# Antibody Fv mutants against bacterial 30S ribosomal protein S23

The antibody Fv covered a largely helical surface of bacterial 30S ribosomal protein S23. One side of this surface came from a helix early in the sequence, and the other from a later loop and the helix following it. All structures and effects described here were computed rather than measured, and real binding may differ.

Target: MRDYRKLSVWHKAHTLTLAIYETTQGFPSSERFGLVPQMRRAASSAPSNLAEGCGRGSDADFARFVRIAAGSVNELEYQCLLARDLHYLPAAHADERMRECAEIRRMLVGLLSSLAPPTPHPPSPRSTPPDEDAR

Starting Fv: VH: EVQLVQSGAEVKKPGSSVKVSCKASGYDFTRYTIHWVRQAPGQGLEWIGEIGFLASLAKYNQKFKDRATLTVDKSTSTAYMELSSLRSEDTAVYYCARDLRDGGGFGFAVWGQGTLVTVSS VL: DIQMTQSPSSVSASVGDRVTITCKASQSISNFLAWYQQKPGKSPKLLIYKASNLASGVPSRFSDSGSGTDFTLTISSLQPEDFATYFCQQLNSWPLTFGGGTKVEIK

The two are predicted to dock like this:
Amino acid sequence: MRDYRKLSVWHKAHTLTLAIYETTQGFPSSERFGLVPQMRRAASSAPSNLAEGCGRGSDADFARFVRIAAGSVNELEYQCLLARDLHYLPAAHADERMRECAEIRRMLVGLLSSLAPPTPHPPSPRSTPPDEDAR
Amino acid sequence: EVQLVQSGAEVKKPGSSVKVSCKASGYDFTRYTIHWVRQAPGQGLEWIGEIGFLASLAKYNQKFKDRATLTVDKSTSTAYMELSSLRSEDTAVYYCARDLRDGGGFGFAVWGQGTLVTVSS
Amino acid sequence: DIQMTQSPSSVSASVGDRVTITCKASQSISNFLAWYQQKPGKSPKLLIYKASNLASGVPSRFSDSGSGTDFTLTISSLQPEDFATYFCQQLNSWPLTFGGGTKVEIK
């Protein structure tokens, strides 16, 4: 089992979650039961799924939770764009949150690559189709 | 009552540093950022930077990035602004301020009383 | 950096006059603009936030119009307590920036 607190990406995801809780407090009261809880759920889902994946017994299970975290980061990035375009927060704040989402996503992709089985050598020129065995 | 109370006036020599404190009271300080703004005598207002208590993340005006350090002490509800390598043009009143909303972007509804920093030989 | 160009730099006016102060941003700031009043020796006081909202306790003679780049603070009927310096501030982009100020003086 992994200790999620040793993952740098977990720490960045946790910090982003705190920033989203701060940011969404200034949203209009009409969003109290709308975009606010949706953004907070997406933000907290990323570090939560990393922590759960660390409690799993295999790299395959861990990778599955890392992919769920990446999906939550993409959802949050879109929600930041939406909030900017609706003028719920200053462009600087929204753009910073989106940049933070992009950084975390790159780290999660790198983590997924480190968990994947080694890839075969690329085929020679005139290669056979990749799905020859799947027919 | 929501208040920001700053440390007292200081006289400093060129090349030294100053550290101004700003104690927050009357609200949940962990939910808001503290901004720092200065005003030279007879001049306008200049934003130095901001810092949040919860994430402890500072954002600086690039003009001050190499000389200003913003910190918070959660146990005393106090924010600090340190400005190093002081010059005579750093003579100003330094304010801490809080946005009307904790997410920012509304406007500074609460201001400290100001701290005069005088830099002279 | 977003430059905030405030005009005029000063105005002499009488009690009862309509006073108009403009603030122009070098690029769009949406509605993330605030107006402040500052009297000598005092901290700034928030008058208007998010371009159109009157802060608590501020008289209704103060108003703002505009969005994007061009904003106008209006004092519909100047009172003796309104002689002060006024600043605009954009809060859309870092660094946060202020206009140069407008001193409103008694004629």
């Amino acid at each position: 089992m992994r200790d999620y607190r040793k993952l740098s990406v977990w720490h960045k995801a946790h910090t982003l979650t705190l920033a989203i809780y701060e940011t969404t407090q200034g949203f209009p009261s009409s969003e109290r039961f709308g975009l606010v809880p949706q953004m907070r759920r997406a933000a907290s889902s990323a570090p939560s799924n990393l922590a759960e994946g660390c409690g799993r017994g295999s790299d395959a299970d861990f990778a599955r939770f890392v992919r769920i975290a990446a999906g939550s980061v993409n959802e949050l990035e879109y929600q930041c764009l939406l909030a900017r375009d609706l003028h719920y927060l200053p462009a600087a704040h929204a753009d910073e949150r989106m940049r933070e989402c992009a950084e975390i996503r790159r780290m999660l992709v790198g983590l997924l690559s480190s968990l994947a089985p080694p890839t075969p050598h690329p085929p020679s020129p005139r290669s056979t189709p990749p799905d020859e065995d799947a027919r | 009552e929501v208040q920001l109370v700053q440390s007292g006036a200081e006289v400093k020599k060129p090349g030294s540093s100053v550290k101004v404190s700003c104690k927050a009271s009357g609200y949940d300080f962990t939910r808001y950022t503290i901004h720092w703004v200065r005003q030279a005598p007879g001049q306008g207002l200049e934003w130095i930077g901001e810092i949040g208590f919860l994430a402890s993340l500072a954002k600086y005006n690039q003009k001050f990035k190499d000389r200003a350090t913003l910190t918070v002490d959660k146990s005393t509800s106090t924010a600090y602004m340190e400005l190093s390598s002081l010059r005579s043009e750093d003579t100003a009143v330094y304010y801490c301020a809080r946005d009307l909303r904790d997410g920012g972007g509304f406007g500074f509804a609460v201001w400290g009383q100001g701290t005069l920093v005088t830099v002279s030989s | 950096d977003i430059q905030m160009t405030q005009s005029p730099s000063s105005v002499s006016a009488s009690v009862g006059d309509r006073v108009t102060i403009t603030c122009k941003a070098s690029q769009s700031i949406s509605n993330f603009l605030a107006w402040y009043q500052q009297k000598p020796g005092k901290s700034p006081k928030l008058l208007i936030y998010k371009a159109s909202n009157l802060a608590s306790g501020v008289p209704s003679r103060f108003s703002d119009s505009g969005s994007g780049t061009d904003f106008t603070l209006t004092i519909s009927s100047l009172q003796p307590e309104d002689f002060a310096t006024y600043f605009c501030q954009q809060l859309n982009s870092w660094p946060l920036t202020f206009g140069g100020g407008t001193k409103v003086e008694i004629k």

Numbering runs sequentially along each chain, and residues without a heavy-chain or light-chain label belong to the target. Initially, heavy-chain Leu54 rested on Leu18 and Glu22, heavy-chain Lys59 formed a salt bridge with Glu96, and the light chain reached from His87 to Glu96. Each mutant was built from and compared with the incumbent, the best design up to that point.

## CDR-H3 and CDR-L3 around His93

In heavy-chain D99F/light-chain W94E, the replaced aspartate had no steady target contact, whereas the tryptophan lay against Ala92, His93 and Glu96. The binder bearing these mutations was predicted to underperform the incumbent by far. It could not be placed confidently, so its contacts were unknown. Exchanging an aromatic surface for a negative charge near Glu96 may have contributed.

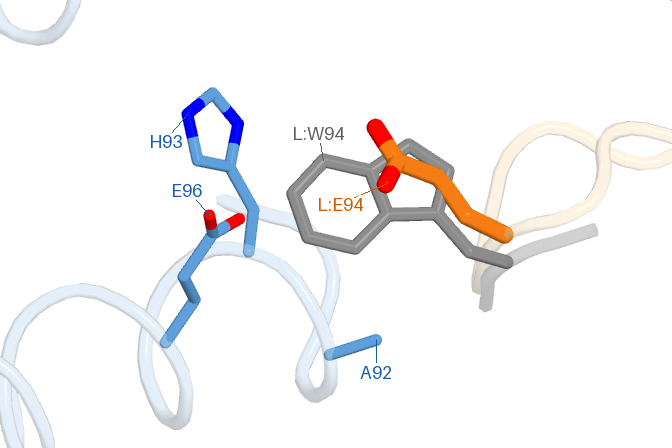
Light-chain W94E beside Ala92, His93 and Glu96, with the old side chain gray, the new one orange and target residues blue. In every panel, a dashed line is a polar contact in that particular model; the discussion ignores those that don't recur across predictions.

Heavy-chain R31N/G105L replaced an arginine hydrogen-bonded to Gln25 and a glycine that grazed Pro90. The computed outcome was no real change in binding, and the incumbent stayed. The asparagine leaned on Gln25 and the leucine on Pro90 and His93, but light-chain Ser30 and Phe32 stopped packing against His87. Gains and losses perhaps cancelled.

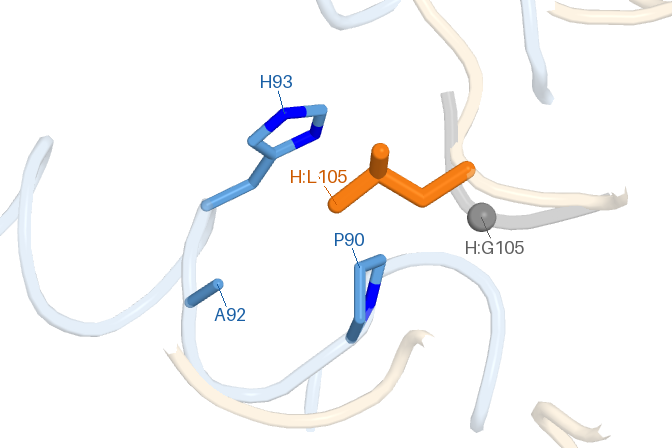
Heavy-chain G105L with target Pro90, Ala92 and His93.

Heavy-chain D102E/light-chain W94F altered an aspartate resting on Gln25 and the tryptophan covering Ala92, His93 and Glu96. All told, this mutant was predicted to bind far more strongly, and it became the incumbent. The glutamate only brushed Gly26, while the phenylalanine retained Ala92 and His93. Heavy-chain Glu50 gained a hydrogen bond to His93, and heavy-chain Arg31 and Ala55 settled against Gln25 and Leu18, respectively, although light-chain Ser30 lost its packing with His87. The smaller ring may have let the heavy chain seat better, but neither mutation was tested alone.

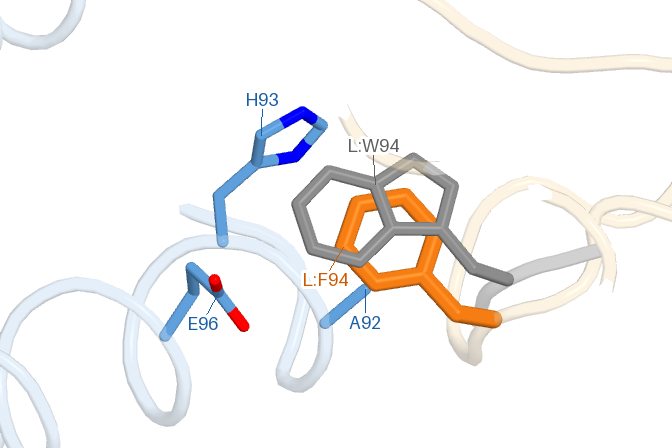
Light-chain W94F next to target Ala92, His93 and Glu96.

Heavy-chain G52K/G105Q added side chains to glycines that lightly touched Glu22 and Gly26, respectively. Versus the incumbent, this was predicted to be much the weaker binder. The glutamine packed against and hydrogen-bonded to His93, while the lysine sat near the like-charged Arg97. Heavy-chain Glu50 and Leu54 lost their respective hydrogen bonds to His93 and Glu22. Repulsion and competition for His93 were both plausible causes.

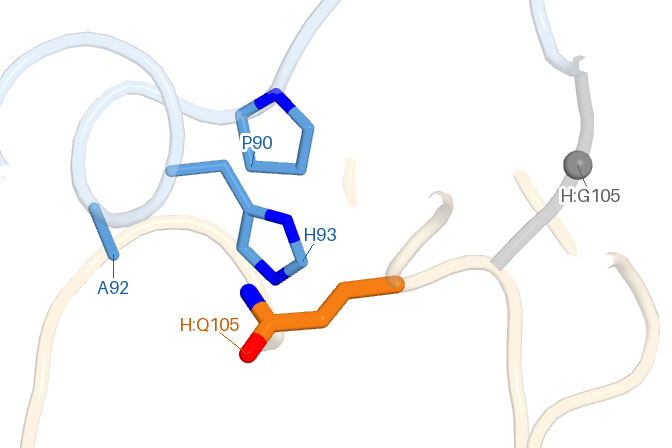
Heavy-chain G105Q near target Pro90, Ala92 and His93, with the old binder superimposed on the new pose.

## The His87 loop and the Gly26 edge

Heavy-chain G104D/light-chain F32Y changed a glycine sharing a backbone hydrogen bond with Gly26 and a phenylalanine lying on His87, Leu89 and Pro90. Binding was expected to fall. The aspartate met His93, and the tyrosine hydrogen-bonded to the backbones of His87 and Leu89, but light-chain Ser30 and Lys50 lost their bonds to His87. The new polar contacts may simply have displaced existing ones.

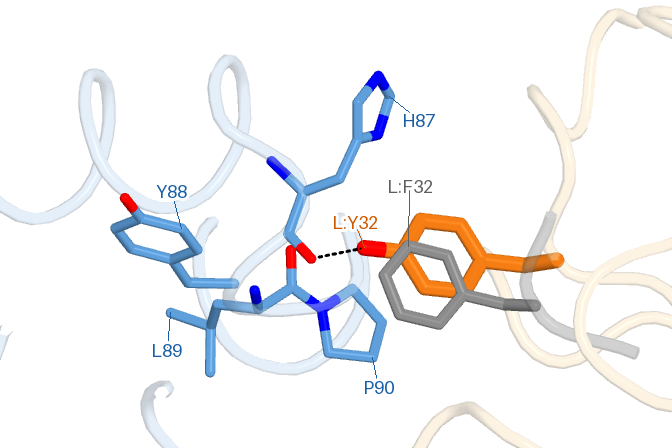
Light-chain F32Y alongside target His87, Tyr88, Leu89 and Pro90.

In heavy-chain R101L/light-chain S30H, the original arginine hydrogen-bonded to the Glu22 backbone and rested on Gly26, and the serine hydrogen-bonded to His87. In the model, this binder greatly underperformed the incumbent. The leucine found no steady contact, the histidine merely packed against His87, and light-chain Lys50 lost its bond to the His87 backbone. Shedding hydrogen bonds on both sides of the site probably mattered.

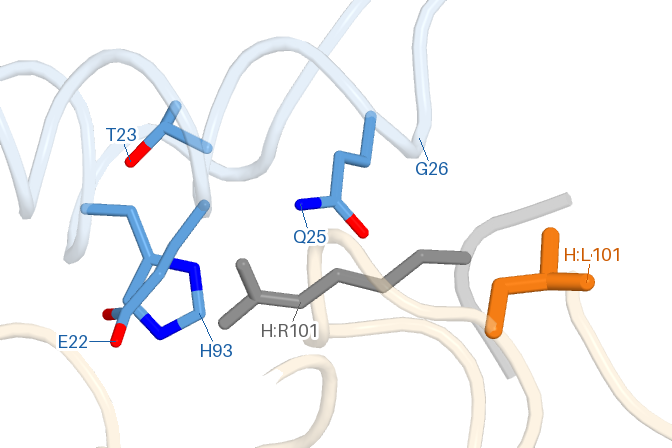
Heavy-chain R101L with target Glu22, Gln25 and Gly26.

Heavy-chain E102G/light-chain N92S shortened a glutamate that skimmed Gly26 and an asparagine bonded through its backbone to Ala91 and Ala92 and through its side chain to the Ala91 backbone. The outcome was a predicted gain in binding, and both mutations were carried forward. The serine kept only the backbone hydrogen bonds, and the glycine lightly touched Glu22, Gln25 and Gly26. The contacts did not explain the gain, although removing an acid near Glu22 or freeing the loop could have helped.

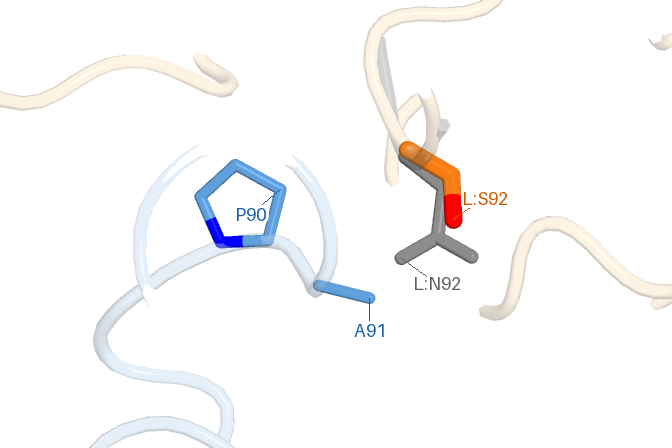
Light-chain N92S beside target Pro90 and Ala91.

## The helix from Thr15 to Gly26

Heavy-chain L57I/G102D replaced a leucine packed against Thr15 and the glycine bordering Glu22, Gln25 and Gly26. Overall, the mutant was computed to bind far more weakly. No reliable placement emerged, leaving the cause open. The starting Fv had docked with this same aspartate, so the branched isoleucine or the changed surroundings may have played a part.

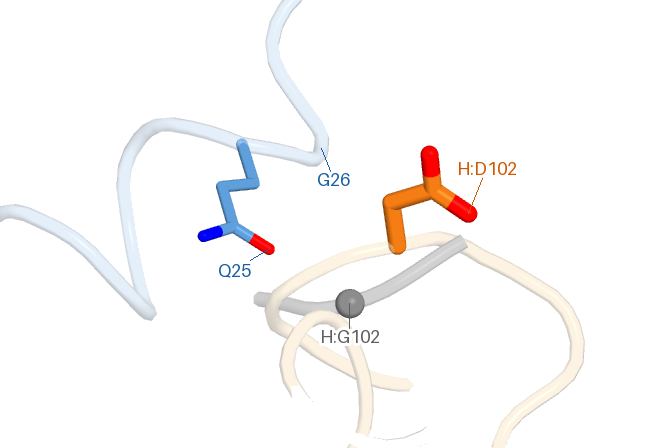
Heavy-chain G102D near target Gln25 and Gly26.

Before heavy-chain A55V/light-chain S30Q, the alanine nestled against Leu18 and Ala19 with its backbone hydrogen-bonded to Glu22, and the serine bonded to His87. Against the incumbent, the mutant was modelled as a much weaker binder. The glutamine preserved the His87 bond, but the valine contacted only Leu18. Heavy-chain Leu54 lost its bond to Glu22, and heavy-chain Glu50 released His93, suggesting that valine was too bulky to sit close to the helix.

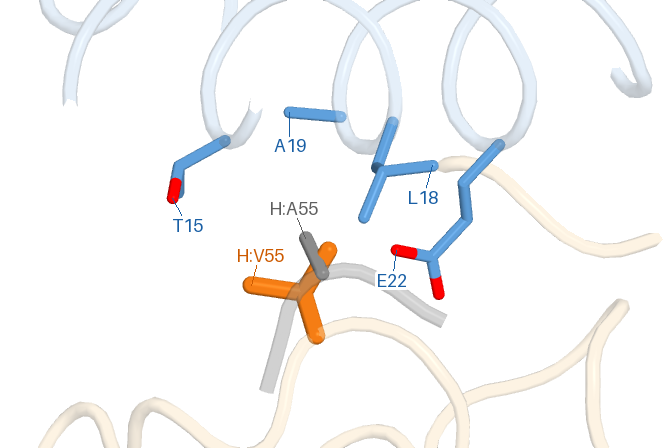
Heavy-chain A55V facing target Thr15, Leu18, Ala19 and Glu22.

Heavy-chain G103T/light-chain K50Y changed a glycine lying loosely between both sides of the site, near Thr23 and His93 among others, and a lysine that by then only grazed His87. The model expected binding to fall steeply. The threonine packed against Thr23 and bonded through its backbone to His93, while the tyrosine remained marginal. Heavy-chain Phe106 left Gly26, possibly because the added bulk shifted CDR-H3.

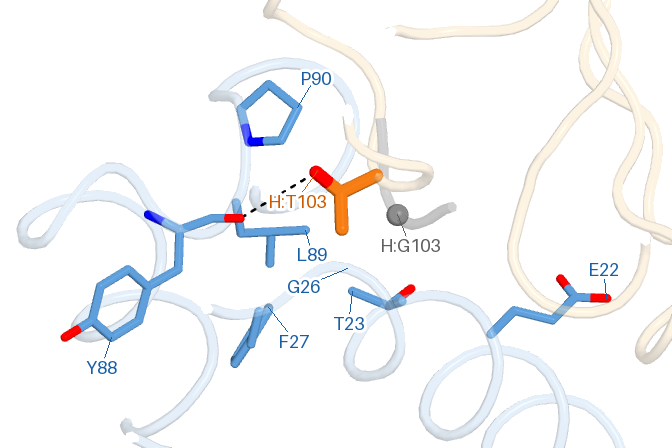
Heavy-chain G103T among target Glu22, Thr23, Gly26, Leu89 and Pro90.

## The Ala92 to Glu96 patch and neighboring CDR-H3

Light-chain S92N/F94E replaced the serine backbone-bonded to Ala91 and Ala92 and the phenylalanine covering Ala92 and His93. The resulting binder was predicted to fall far short of the incumbent. The asparagine restored its side-chain bond to Ala91. The glutamate touched Ala92 but approached the like-charged Glu96, and heavy-chain Glu50 lost His93. As with W94E, repulsion and the missing ring offered a likely explanation.

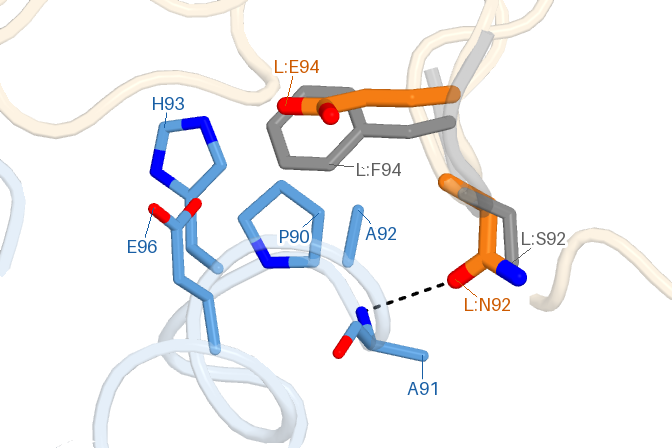
Light-chain S92N/F94E with target Pro90, Ala91, Ala92, His93 and Glu96.

Heavy-chain R101S/F106Q removed an arginine that now just brushed Gln25 and Gly26 and a phenylalanine seated on Gly26. The computed outcome was a loss of binding. The serine kept the faint contacts, and the glutamine hydrogen-bonded to the Gly26 backbone. The flat surface exposed at a glycine may have suited a ring better than an amide.

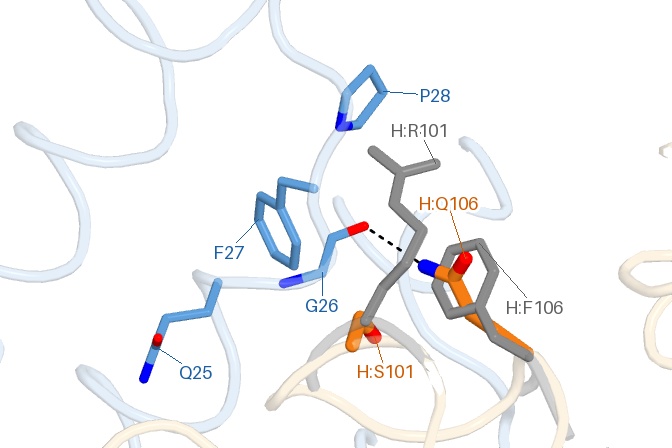
Heavy-chain R101S/F106Q beside target Gln25, Gly26, Phe27 and Pro28.

Heavy-chain G103D/light-chain S30N altered the glycine between the two sides of the site and the serine hydrogen-bonded to His87. Taken together, the mutations weakened predicted binding. The aspartate packed against His93 and bonded to it through its backbone, while the asparagine touched His87 without a hydrogen bond. That missing bond, or the cost of partly burying a charge, could have been responsible.

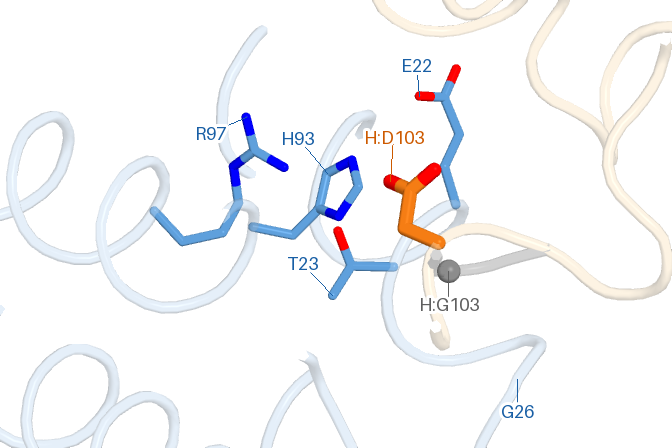
Heavy-chain G103D amid target Glu22, Thr23, Gly26, His93 and Arg97.

Heavy-chain E50D/light-chain F94W changed the glutamate that packed against and hydrogen-bonded to His93 and the phenylalanine on Ala92 and His93. Relative to the incumbent, the mutant was expected to be by far the weaker binder. The tryptophan kept the same partners, but the aspartate, presumably too short, made no steady contact. Heavy-chain Ala55 and Lys59 lost packing with Ala19 and Glu96, respectively, and light-chain Ser92 lost its Ala91 bond, suggesting a broader shift in seating.

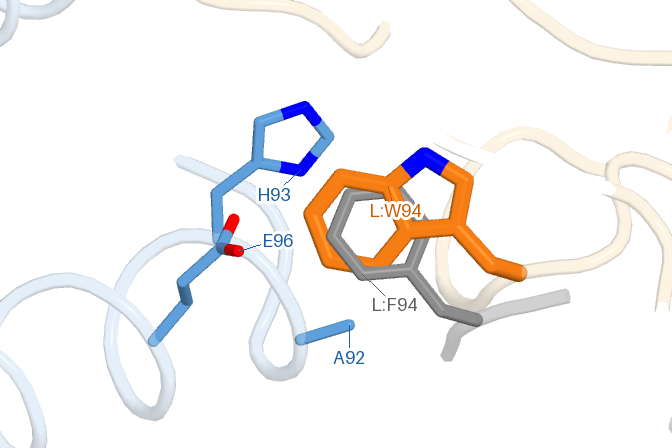
Light-chain F94W against target Ala92, His93 and Glu96.

In heavy-chain T30H/G104S, the original threonine grazed Glu22, and the glycine skimmed Pro90 and His93. Modelled binding fell. The histidine had no steady partner, the serine packed against Pro90 and His93, and the heavy-chain Arg31 backbone gained a bond to Gln25. These contacts did not account for the decline; the loop may have favored the conformational freedom of glycine.

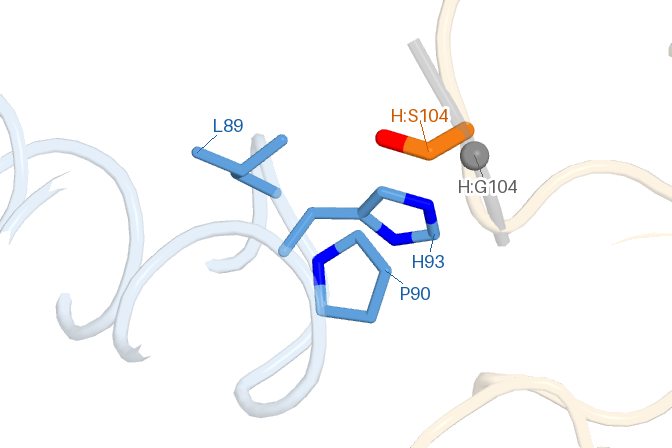
Heavy-chain G104S near target Leu89, Pro90 and His93.

Heavy-chain G104D/light-chain F94Y replaced the same glycine near Pro90 and His93 and the phenylalanine over Ala92 and His93. The binder bearing both was predicted to underperform the incumbent substantially. The aspartate packed against Pro90 and His93 and hydrogen-bonded to the latter, while the tyrosine kept only His93. Heavy-chain Glu50 lost its hold on that histidine, perhaps displaced by the competing acid or disturbed by the added hydroxyl.

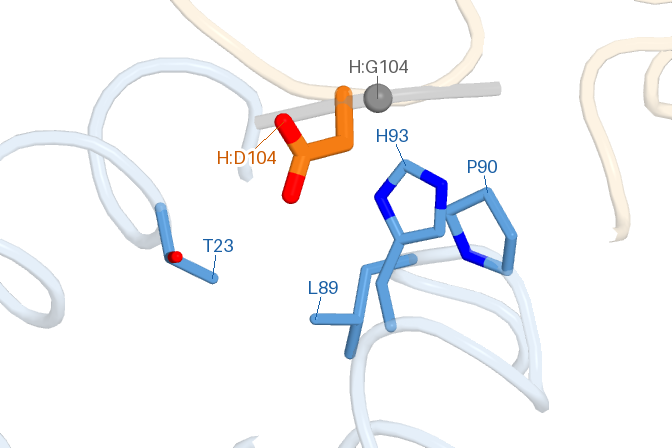
Heavy-chain G104D with target Thr23, Leu89, Pro90 and His93.

## The interface as a whole

The best design was the heavy-chain E102G/light-chain N92S mutant, which differed from the start by heavy-chain D102G and light-chain N92S/W94F. It ranked far above the start in the predictions, and its interface was modelled with confidence.

Final Fv: VH: EVQLVQSGAEVKKPGSSVKVSCKASGYDFTRYTIHWVRQAPGQGLEWIGEIGFLASLAKYNQKFKDRATLTVDKSTSTAYMELSSLRSEDTAVYYCARDLRGGGGFGFAVWGQGTLVTVSS VL: DIQMTQSPSSVSASVGDRVTITCKASQSISNFLAWYQQKPGKSPKLLIYKASNLASGVPSRFSDSGSGTDFTLTISSLQPEDFATYFCQQLSSFPLTFGGGTKVEIK

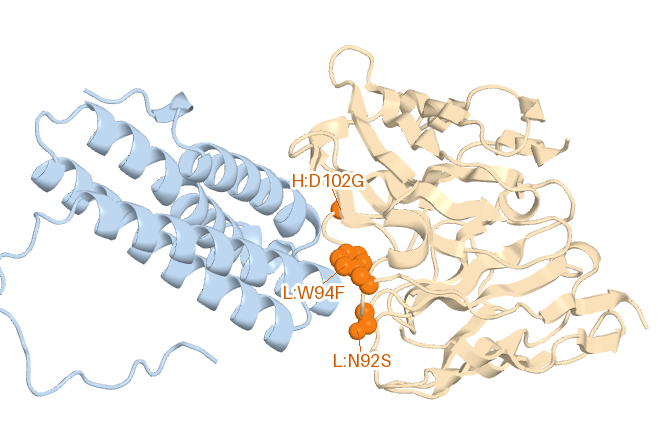
The whole final complex, with the target pale blue, the binder pale orange and side chains that differ from the start as orange spheres.

Because mutations came in pairs, preferences at single positions remained inferences. Around His93, the predictions favored a plain aromatic ring at light-chain Phe94 and an acid with the reach of heavy-chain Glu50. Flanking these were the backbone bonds of a small light-chain Ser92 and the positive charge of heavy-chain Lys59 opposite Glu96. The His87 loop was best matched by the short hydroxyl side chain of light-chain Ser30 and the ring of light-chain Phe32. The early helix suited nonpolar heavy-chain Leu54 and Leu57 around a small heavy-chain Ala55, with heavy-chain Arg31 on Gln25 and heavy-chain Phe106 on Gly26. Between the two sides, glycines were favored at heavy-chain positions 102 to 104.

The predictions disfavored designs with like charges brought near Glu96 or Arg97, extra bulk at those small residues, or new hydrogen bonds gained at the expense of existing ones to His87 and His93.